User: What is the target?

Expert: It is a helix-turn-helix transcriptional regulator from an unclassified Nocardioides, possibly just one domain of that protein. All structures and binding changes discussed here are computed, not measured.

User: The target sequence is: MSPQPTRVGIVGHQEVMAKGLAAMLAEHPDRVRLVEVDHADVVLYDVFGMHLVNGADLPPLVQRRAVVLAVSRDLRPDLRARAVAAGAHGWVSMSVRSLGLVQAVEDAAAGLEVSEQDRLGADVGLTPREVEVLALITQGMSNQDIAERLYLSINSVKTYIRSAYAKIEVTSRSRAVAWCLQNGFAPADD

The starting minibinder, 86 residues long, is: SEEHEKRLDKAADKLEELADKKFLKYVKKHFPGVSKGKFTEKEYKEGRKTFKAWAKDYVKELGLSPKELNILANAAFEEFKEKIEQ

A model of the two together, with the target as the first chain:
């Protein structure tokens, strides 16, 4: 017996993103259904451009009873971290495929932790945290800057750095950045 | 391309050499805070800017884009700073 489709709302600052997410959800109408935000069990919140509105639209969404998932780029962990700090209940990578997105929505609606997703760095065993740290290293941030941006201790940042370097088989920051440039970790201009 | 990747790796190695051998002498001579084991905020900003200027000249034959050079130079300088402040 099939459960009722999960009701999903979309909040975003880019029409292309909102239409893309809607099209992905529409591929699985027996599992998810796009509705107005006010009627949603789960809200997909596009974090791109969140800094343009300083996240002011996120607290009202969190105060509603819907689960809020931040949809974020793997190379913008600062925006992801800001959404979570502002009360988003979890996040989904923009690299996710339609089936993965639907699964994440269903897990969130059920109160489950959103699990592994298709994402940058998965093929070399990088965790999401390690990808986030490498992305900010490539942007030229100090360890202290990274800690502040990701709401981590500096010792945690150093631990993630050491782990990431081992996985990509480098021993220095310059070599790590060279690897990142070679492997699609170069940040796009905003 | 494989040749471009080799140029990036070579640039990374050269910039680490620049930091550890030449730039170290410069900051020990000109930055009083570094003599005490820490960059001041002013020394950090000036040191980063100066190192990037040196880096541009030091690896110019490798044909890096300005973005690639900036990214690699930032990384080399940040590792250098961490070594100084340990």
């Amino acid at each position: 017996m099939s459960p009722q489709p999960t009701r999903v709302g979309i909040v975003g600052h880019q029409e292309v993103m909102a239409k893309g997410l809607a099209a992905m959800l529409a591929e699985h109408p027996d599992r998810v259904r796009l509705v107005e935000v006010d009627h949603a069990d789960v809200v997909l919140y596009d974090v791109f451009g969140m800094h343009l509105v300083n996240g002011a639209d996120l607290p009202p969404l969190v105060q509603r009873r819907a689960v809020v998932l931040a949809v974020s780029r793997d190379l913008r962990p600062d925006l992801r971290a800001r959404a979570v700090a502002a009360g988003a209940h979890g996040w989904v990578s923009m690299s996710v495929r339609s089936l993965g997105l639907v699964q994440a929505v269903e897990d969130a609606a059920a109160g489950l932790e959103v699990s592994e997703q298709d994402r940058l760095g998965a093929d070399v065993g990088l965790t999401p945290r390690e990808v986030e740290v490498l992305a900010l290293i490539t942007q030229g941030m100090s360890n202290q800057d990274i800690a502040e941006r990701l709401y981590l201790s500096i010792n945690s940042v150093k631990t993630y750095i050491r782990s990431a370097y081992a996985k990509i088989e480098v021993t220095s920051r310059s070599r790590a950045v060279a690897w990142c440039l070679q492997n699609g970790f170069a940040p796009a201009d905003d | 391309s494989e040749e471009h990747e080799k140029r990036l790796d070579k640039a990374a190695d050269k910039l680490e050499e620049l930091a550890d051998k030449k730039f170290l002498k410069y900051v020990k001579k000109h930055f009083p805070g570094v003599s005490k084991g820490k960059f001041t905020e002013k020394e950090y900003k000036e040191g980063r800017k100066t190192f990037k200027a040196w880096a541009k000249d030091y690896v110019k034959e490798l044909g890096l884009s300005p973005k690639e050079l900036n990214i690699l130079a930032n990384a080399a300088f940040e590792e250098f700073k961490e070594k100084i402040e340990q």

Where does it sit?

Expert: Mainly along the target helix running from Arg173 to Gln182, and around Thr138 to Asn143. Binder helices 1 and 4 supply most of the contacts. The starting design is our first reference, and any candidate predicted to bind better replaces it.

User: Does Asp9Tyr in the binder strengthen or weaken the complex?

Expert: It is predicted to strengthen it. In helix 1, Asp9 forms a salt bridge with target Arg175 and a hydrogen bond with Gln182. Tyr9 gives up both and lies against Arg175 and Ala178, while binder Glu82 gains a salt bridge to target Lys158. Covering this patch with a ring may be worth more than exposed polar bonds, which compete with water. This candidate becomes the reference.

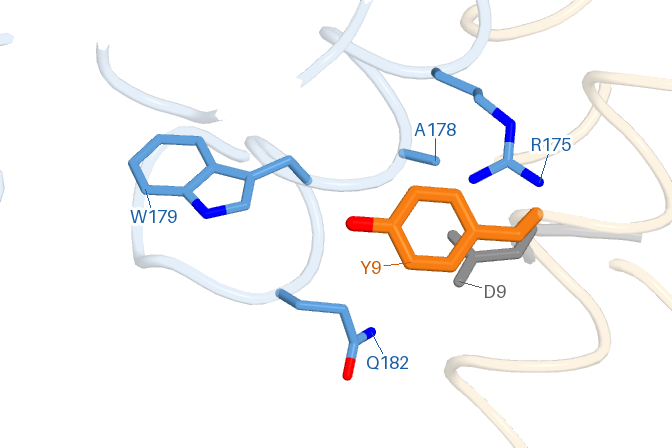
Asp9Tyr near target Arg175, Ala178 and Gln182, with the old side chain gray, the new one orange and target residues blue. Dashes in these pictures mark polar contacts in a single prediction; only those that persist from model to model count as bonds in the text.

User: Is the Ala75Ser variant a poorer binder than the reference?

Expert: Yes, it is predicted to be much poorer. Ala75, in helix 4, nestles against target Arg173 and Val177, and serine keeps only Val177. Binder Arg48 and Glu79 also lose hydrogen bonds to the target backbone. A hydroxyl is probably costly in this snug, nonpolar spot. Ala75 stays.

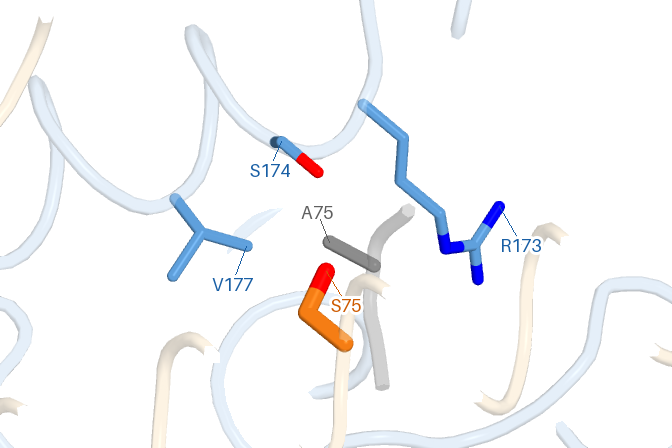
Ala75Ser beside target Arg173, Ser174 and Val177.

User: In which direction does Ile71Phe shift affinity?

Expert: Neither; predicted affinity is about unchanged. Ile71, in helix 4, touches target Thr138, Val177, Leu181 and Pro187, and phenylalanine keeps all but Val177. This largely hydrophobic patch seems to accept either shape. The reference stands.

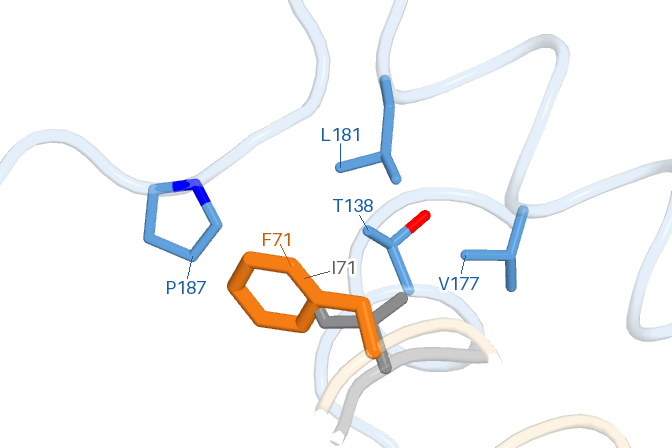
Ile71Phe among target Thr138, Val177, Leu181 and Pro187.

User: Is binding lower or higher after Glu16Asp/Tyr44Lys/Ile71Phe?

Expert: Higher, by prediction. In the reference, Glu16 of helix 1 only grazes target Ser172, whereas the shorter Asp16 hydrogen-bonds to both Ser172 and Ser174. In helix 3, Tyr44 brushes target Ser142 and Lys44 makes no lasting contact. Phe71 sits as it does on its own, where it is neutral. That makes Asp16 a plausible contributor, though no candidate isolates it. All three substitutions enter the reference.

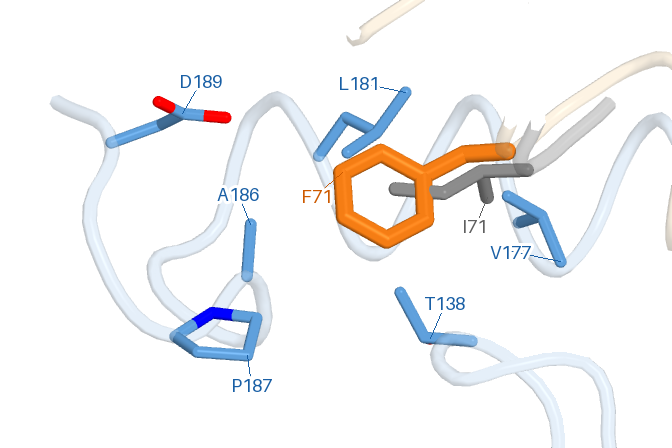
Ile71Phe, one of this candidate's substitutions, near target Thr138, Leu181 and Pro187.

User: Briefly, what is the expected effect of Glu78Arg/Glu79Asp/Lys81Arg?

Expert: It is expected to diminish binding sharply. All three lie in helix 4. Glu78 rests against target Met141, Ser142 and Arg173; arginine loses Met141, hydrogen-bonds to the Gly140 backbone and brings positive charge beside Arg173. Asp79 loses glutamate's contact with Ser172 and its bond to the Arg173 backbone, and Arg81 has no stable contact. Charge repulsion is a possible cause, but the effects cannot be separated. None is kept.

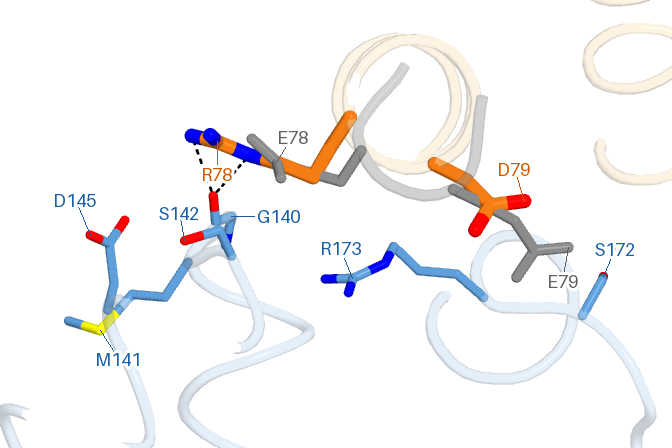
Glu78Arg and Glu79Asp near target Met141, Ser142, Ser172 and Arg173.

User: Does Lys81Ala improve the fit at the interface?

Expert: No, predicted binding is essentially unchanged. Lys81 only skims target Ser142, so alanine probably has little to lose. The reference keeps lysine.

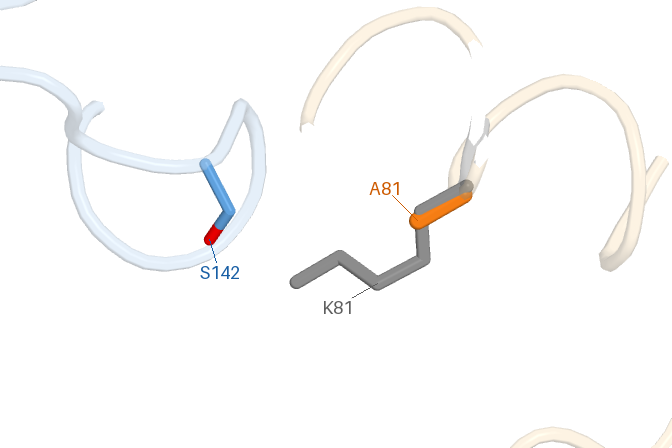
Lys81Ala near target Ser142.

User: Does Leu8Ile/Tyr9Arg/Leu72Tyr strengthen or weaken the complex?

Expert: It weakens the modelled complex greatly. In helix 1, position 8 shifts from target Gln182 to Ala178, and Arg9 loses tyrosine's Ala178 contact while placing a like charge next to Arg175. In helix 4, Tyr72 retains leucine's contacts with Val177, Ala178 and Leu181 and adds a backbone hydrogen bond with Ser174, but binder Phe71 leaves target Thr138. Repulsion at position 9 or crowding at 72 could be responsible. The reference is unchanged.

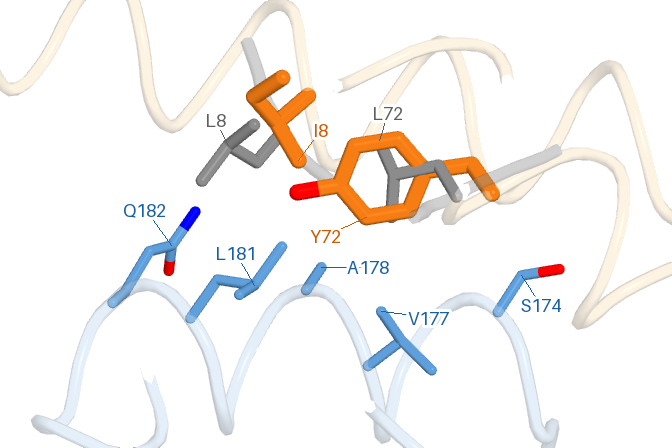
Leu72Tyr and Leu8Ile around target Val177, Ala178, Leu181 and Gln182.

User: Is the Glu68Asp variant a poorer binder than the reference?

Expert: No, it is predicted to be equivalent. Either acid at this helix 4 position touches target Leu181, so the extra length appears unimportant. Glu68 remains.

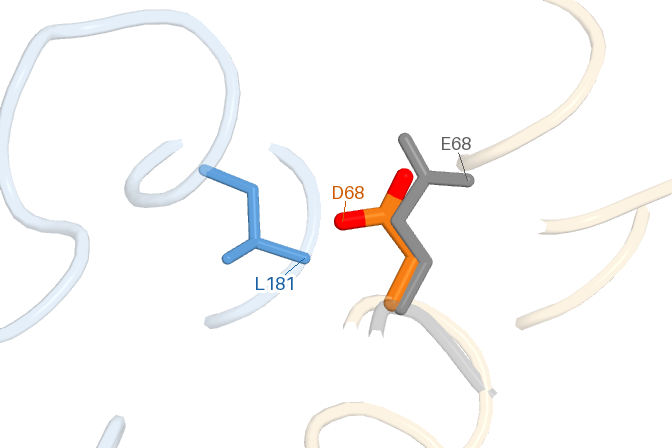
Glu68Asp beside target Leu181.

User: Which way does Tyr9Asp/Ala12Met/Ala76Leu move affinity?

Expert: Steeply downward in the prediction, and the binder can no longer be placed reliably, so new contacts cannot be described. In the reference, Ala12 of helix 1 lies against target Ser174 and Arg175, and Ala76 of helix 4 has a backbone hydrogen bond with Ser174. Larger side chains may not fit there, and reverting Tyr9 also undoes an earlier gain. The candidate is dropped.

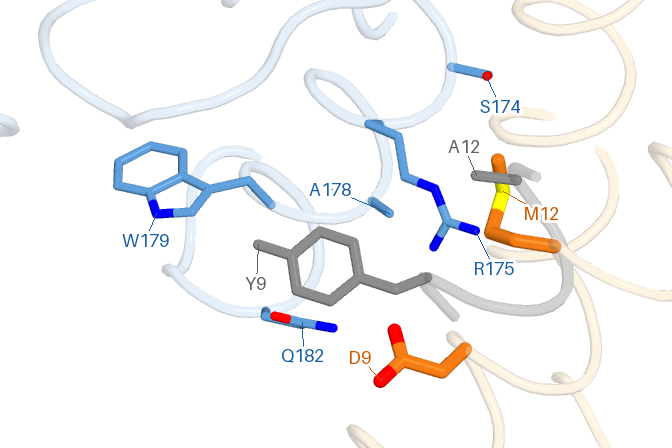
Ala12Met and Tyr9Asp near target Ser174, Arg175 and Ala178.

User: Is binding lower or higher after Leu8His/Ala76Asn/Glu78Pro?

Expert: Far lower, as computed. His8 adds a hydrogen bond to target Gln182 and a contact with Leu181, and Asn76 still bonds to Ser174. Pro78, however, keeps Ser142 while losing Met141 and Arg173, and binder Glu79 loses its backbone bond to the latter. Proline may distort helix 4, or asparagine may crowd position 76. Nothing carries forward.

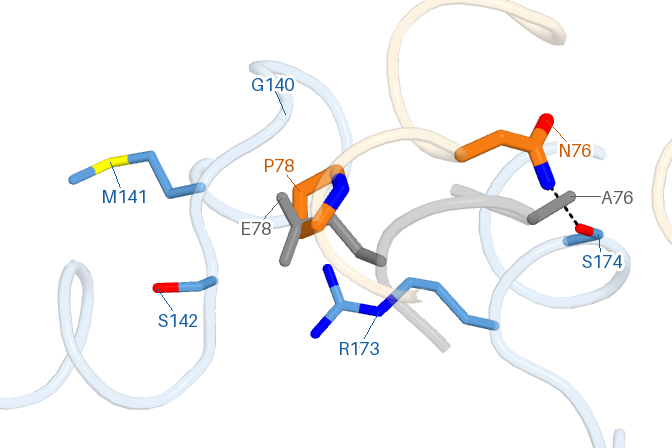
Glu78Pro and Ala76Asn near target Met141, Ser142, Arg173 and Ser174.

User: What effect is expected from Glu79Gly?

Expert: Essentially none on predicted binding. Glycine gives up the target Ser172 contact and the hydrogen bond to the Arg173 backbone, while binder Glu82 gains a salt bridge with Arg173 that may compensate. Losing Glu79's contacts is therefore unlikely to explain the earlier drops by itself. The reference holds.

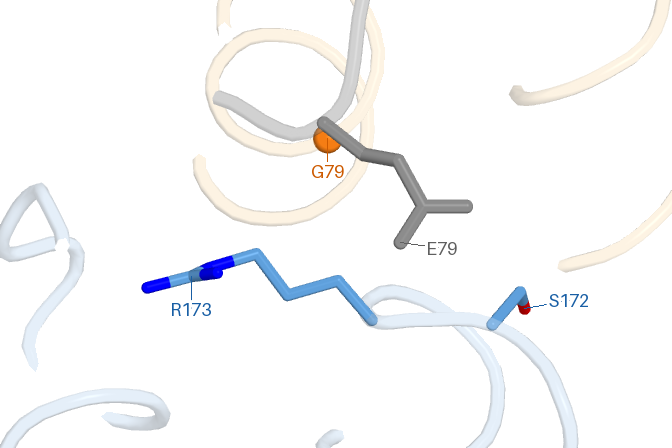
Glu79Gly beside target Ser172 and Arg173.

User: Does Lys67Ser/Phe71Met/Glu82Asp improve complementarity?

Expert: No, computed binding stays about level. Along helix 4, Ser67 loses lysine's salt bridge with target Asp189, Met71 keeps phenylalanine's contacts with Thr138, Leu181 and Pro187, and Asp82 only just reaches Asn143, which Glu82 rests against. Unless the effects cancel, these outer polar contacts seem dispensable. The substitutions are not adopted.

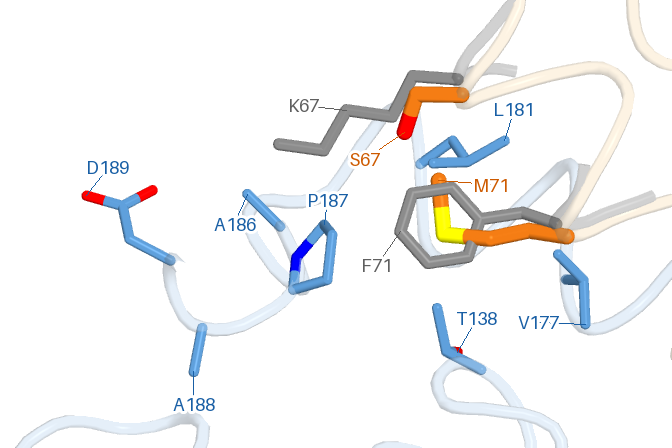
Phe71Met and Lys67Ser near target Thr138, Leu181, Pro187 and Asp189.

User: Does His4Tyr strengthen or weaken the complex?

Expert: Neither, in the prediction. Near the start of helix 1, His4 grazes target Gln182 and tyrosine meets it more fully, but extra contact at this edge apparently adds little. His4 stays.

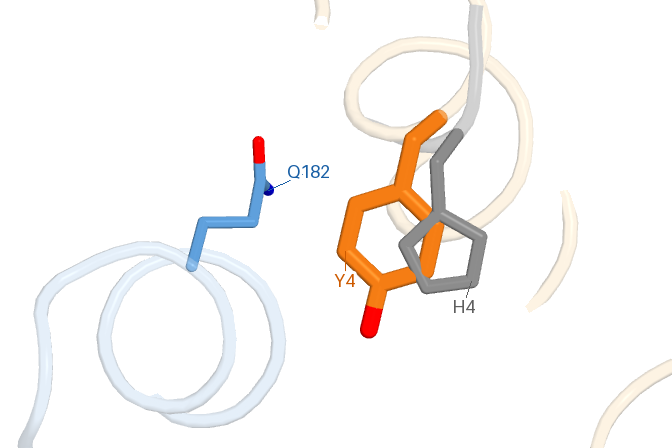
His4Tyr beside target Gln182.

User: Is Tyr9Phe/Glu78Arg/Glu82Ala a poorer binder than the reference?

Expert: Yes, far poorer by prediction. Phe9 keeps target Arg175 and Ala178 and adds Val170 and Trp179. Arg78 bonds to the Gly140 backbone but abandons Met141, Ser142 and Arg173, and Ala82 loses Asn143. Binder Asp16 also loses its bond to Ser172. Both candidates with Arg78 fare badly, which casts suspicion on it, though it never appears alone. The reference stands.

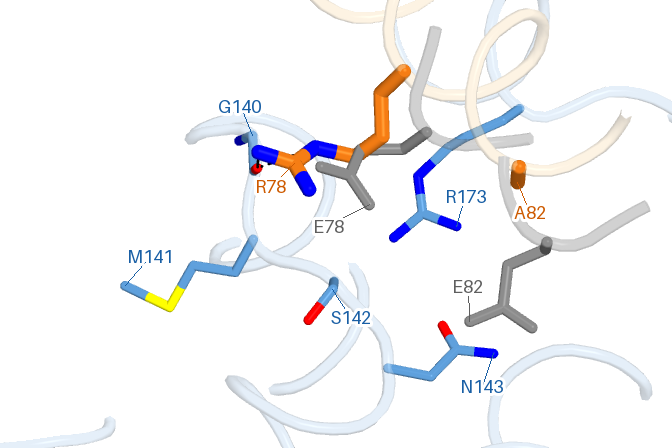
Glu78Arg and Glu82Ala near target Gly140, Ser142, Asn143 and Arg173.

User: In which direction does Trp54Met shift affinity?

Expert: Neither; predicted affinity is much the same. This helix 3 position makes no persistent target contact with either side chain, which probably explains the indifference. Trp54 is retained.

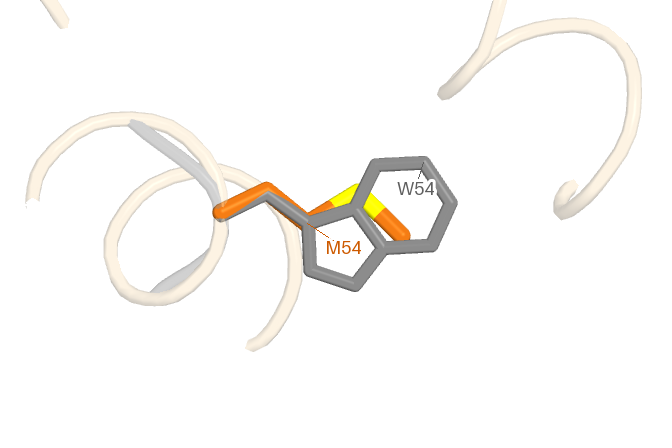
Trp54Met, with no target residue close enough to be drawn.

User: Which design is best overall?

Expert: The one carrying Asp9Tyr/Glu16Asp/Tyr44Lys/Ile71Phe. It is predicted to bind far better than the start, with a confidently modelled interface.

Its sequence is: SEEHEKRLYKAADKLDELADKKFLKYVKKHFPGVSKGKFTEKEKKEGRKTFKAWAKDYVKELGLSPKELNFLANAAFEEFKEKIEQ

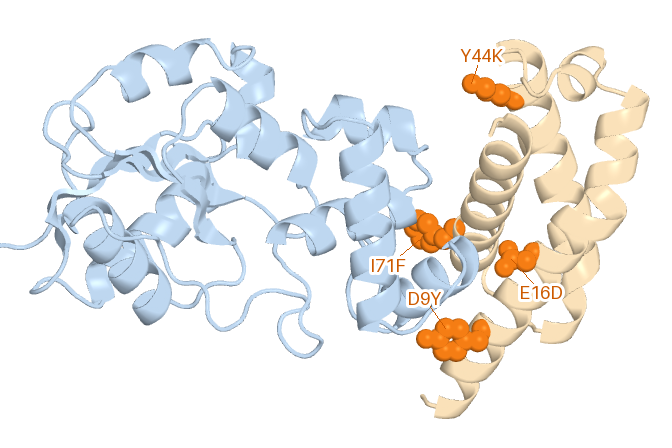
The final complex, with the target pale blue, the binder pale orange and side chains that differ from the start as orange spheres.

User: What does this target want from a binder?

Expert: The predictions favor close, mostly nonpolar packing against the target helix from Arg173 to Gln182. On binder helix 1, that means tyrosine at 9 over Arg175 and Ala178, with Ala12 alongside. The best design also pairs Asp13 with Arg175 and Asp16 with Ser172 and Ser174.

On helix 4, they favor alanine at 75 and a sizeable hydrophobic residue at 71, where isoleucine, phenylalanine and methionine all appear to serve. Leu72, Ala76 and Glu78 are worth keeping, although they are only ever changed alongside other residues. Positions 4, 54, 68, 79 and 81 tolerate the substitutions tried, as do 67 and 82 in one combination.

The clearest thing to avoid is serine at 75. With less certainty, the predictions also disfavor bulk at 12 and 76, proline at 78, and positive charge at 9 or 78, next to the target's arginines.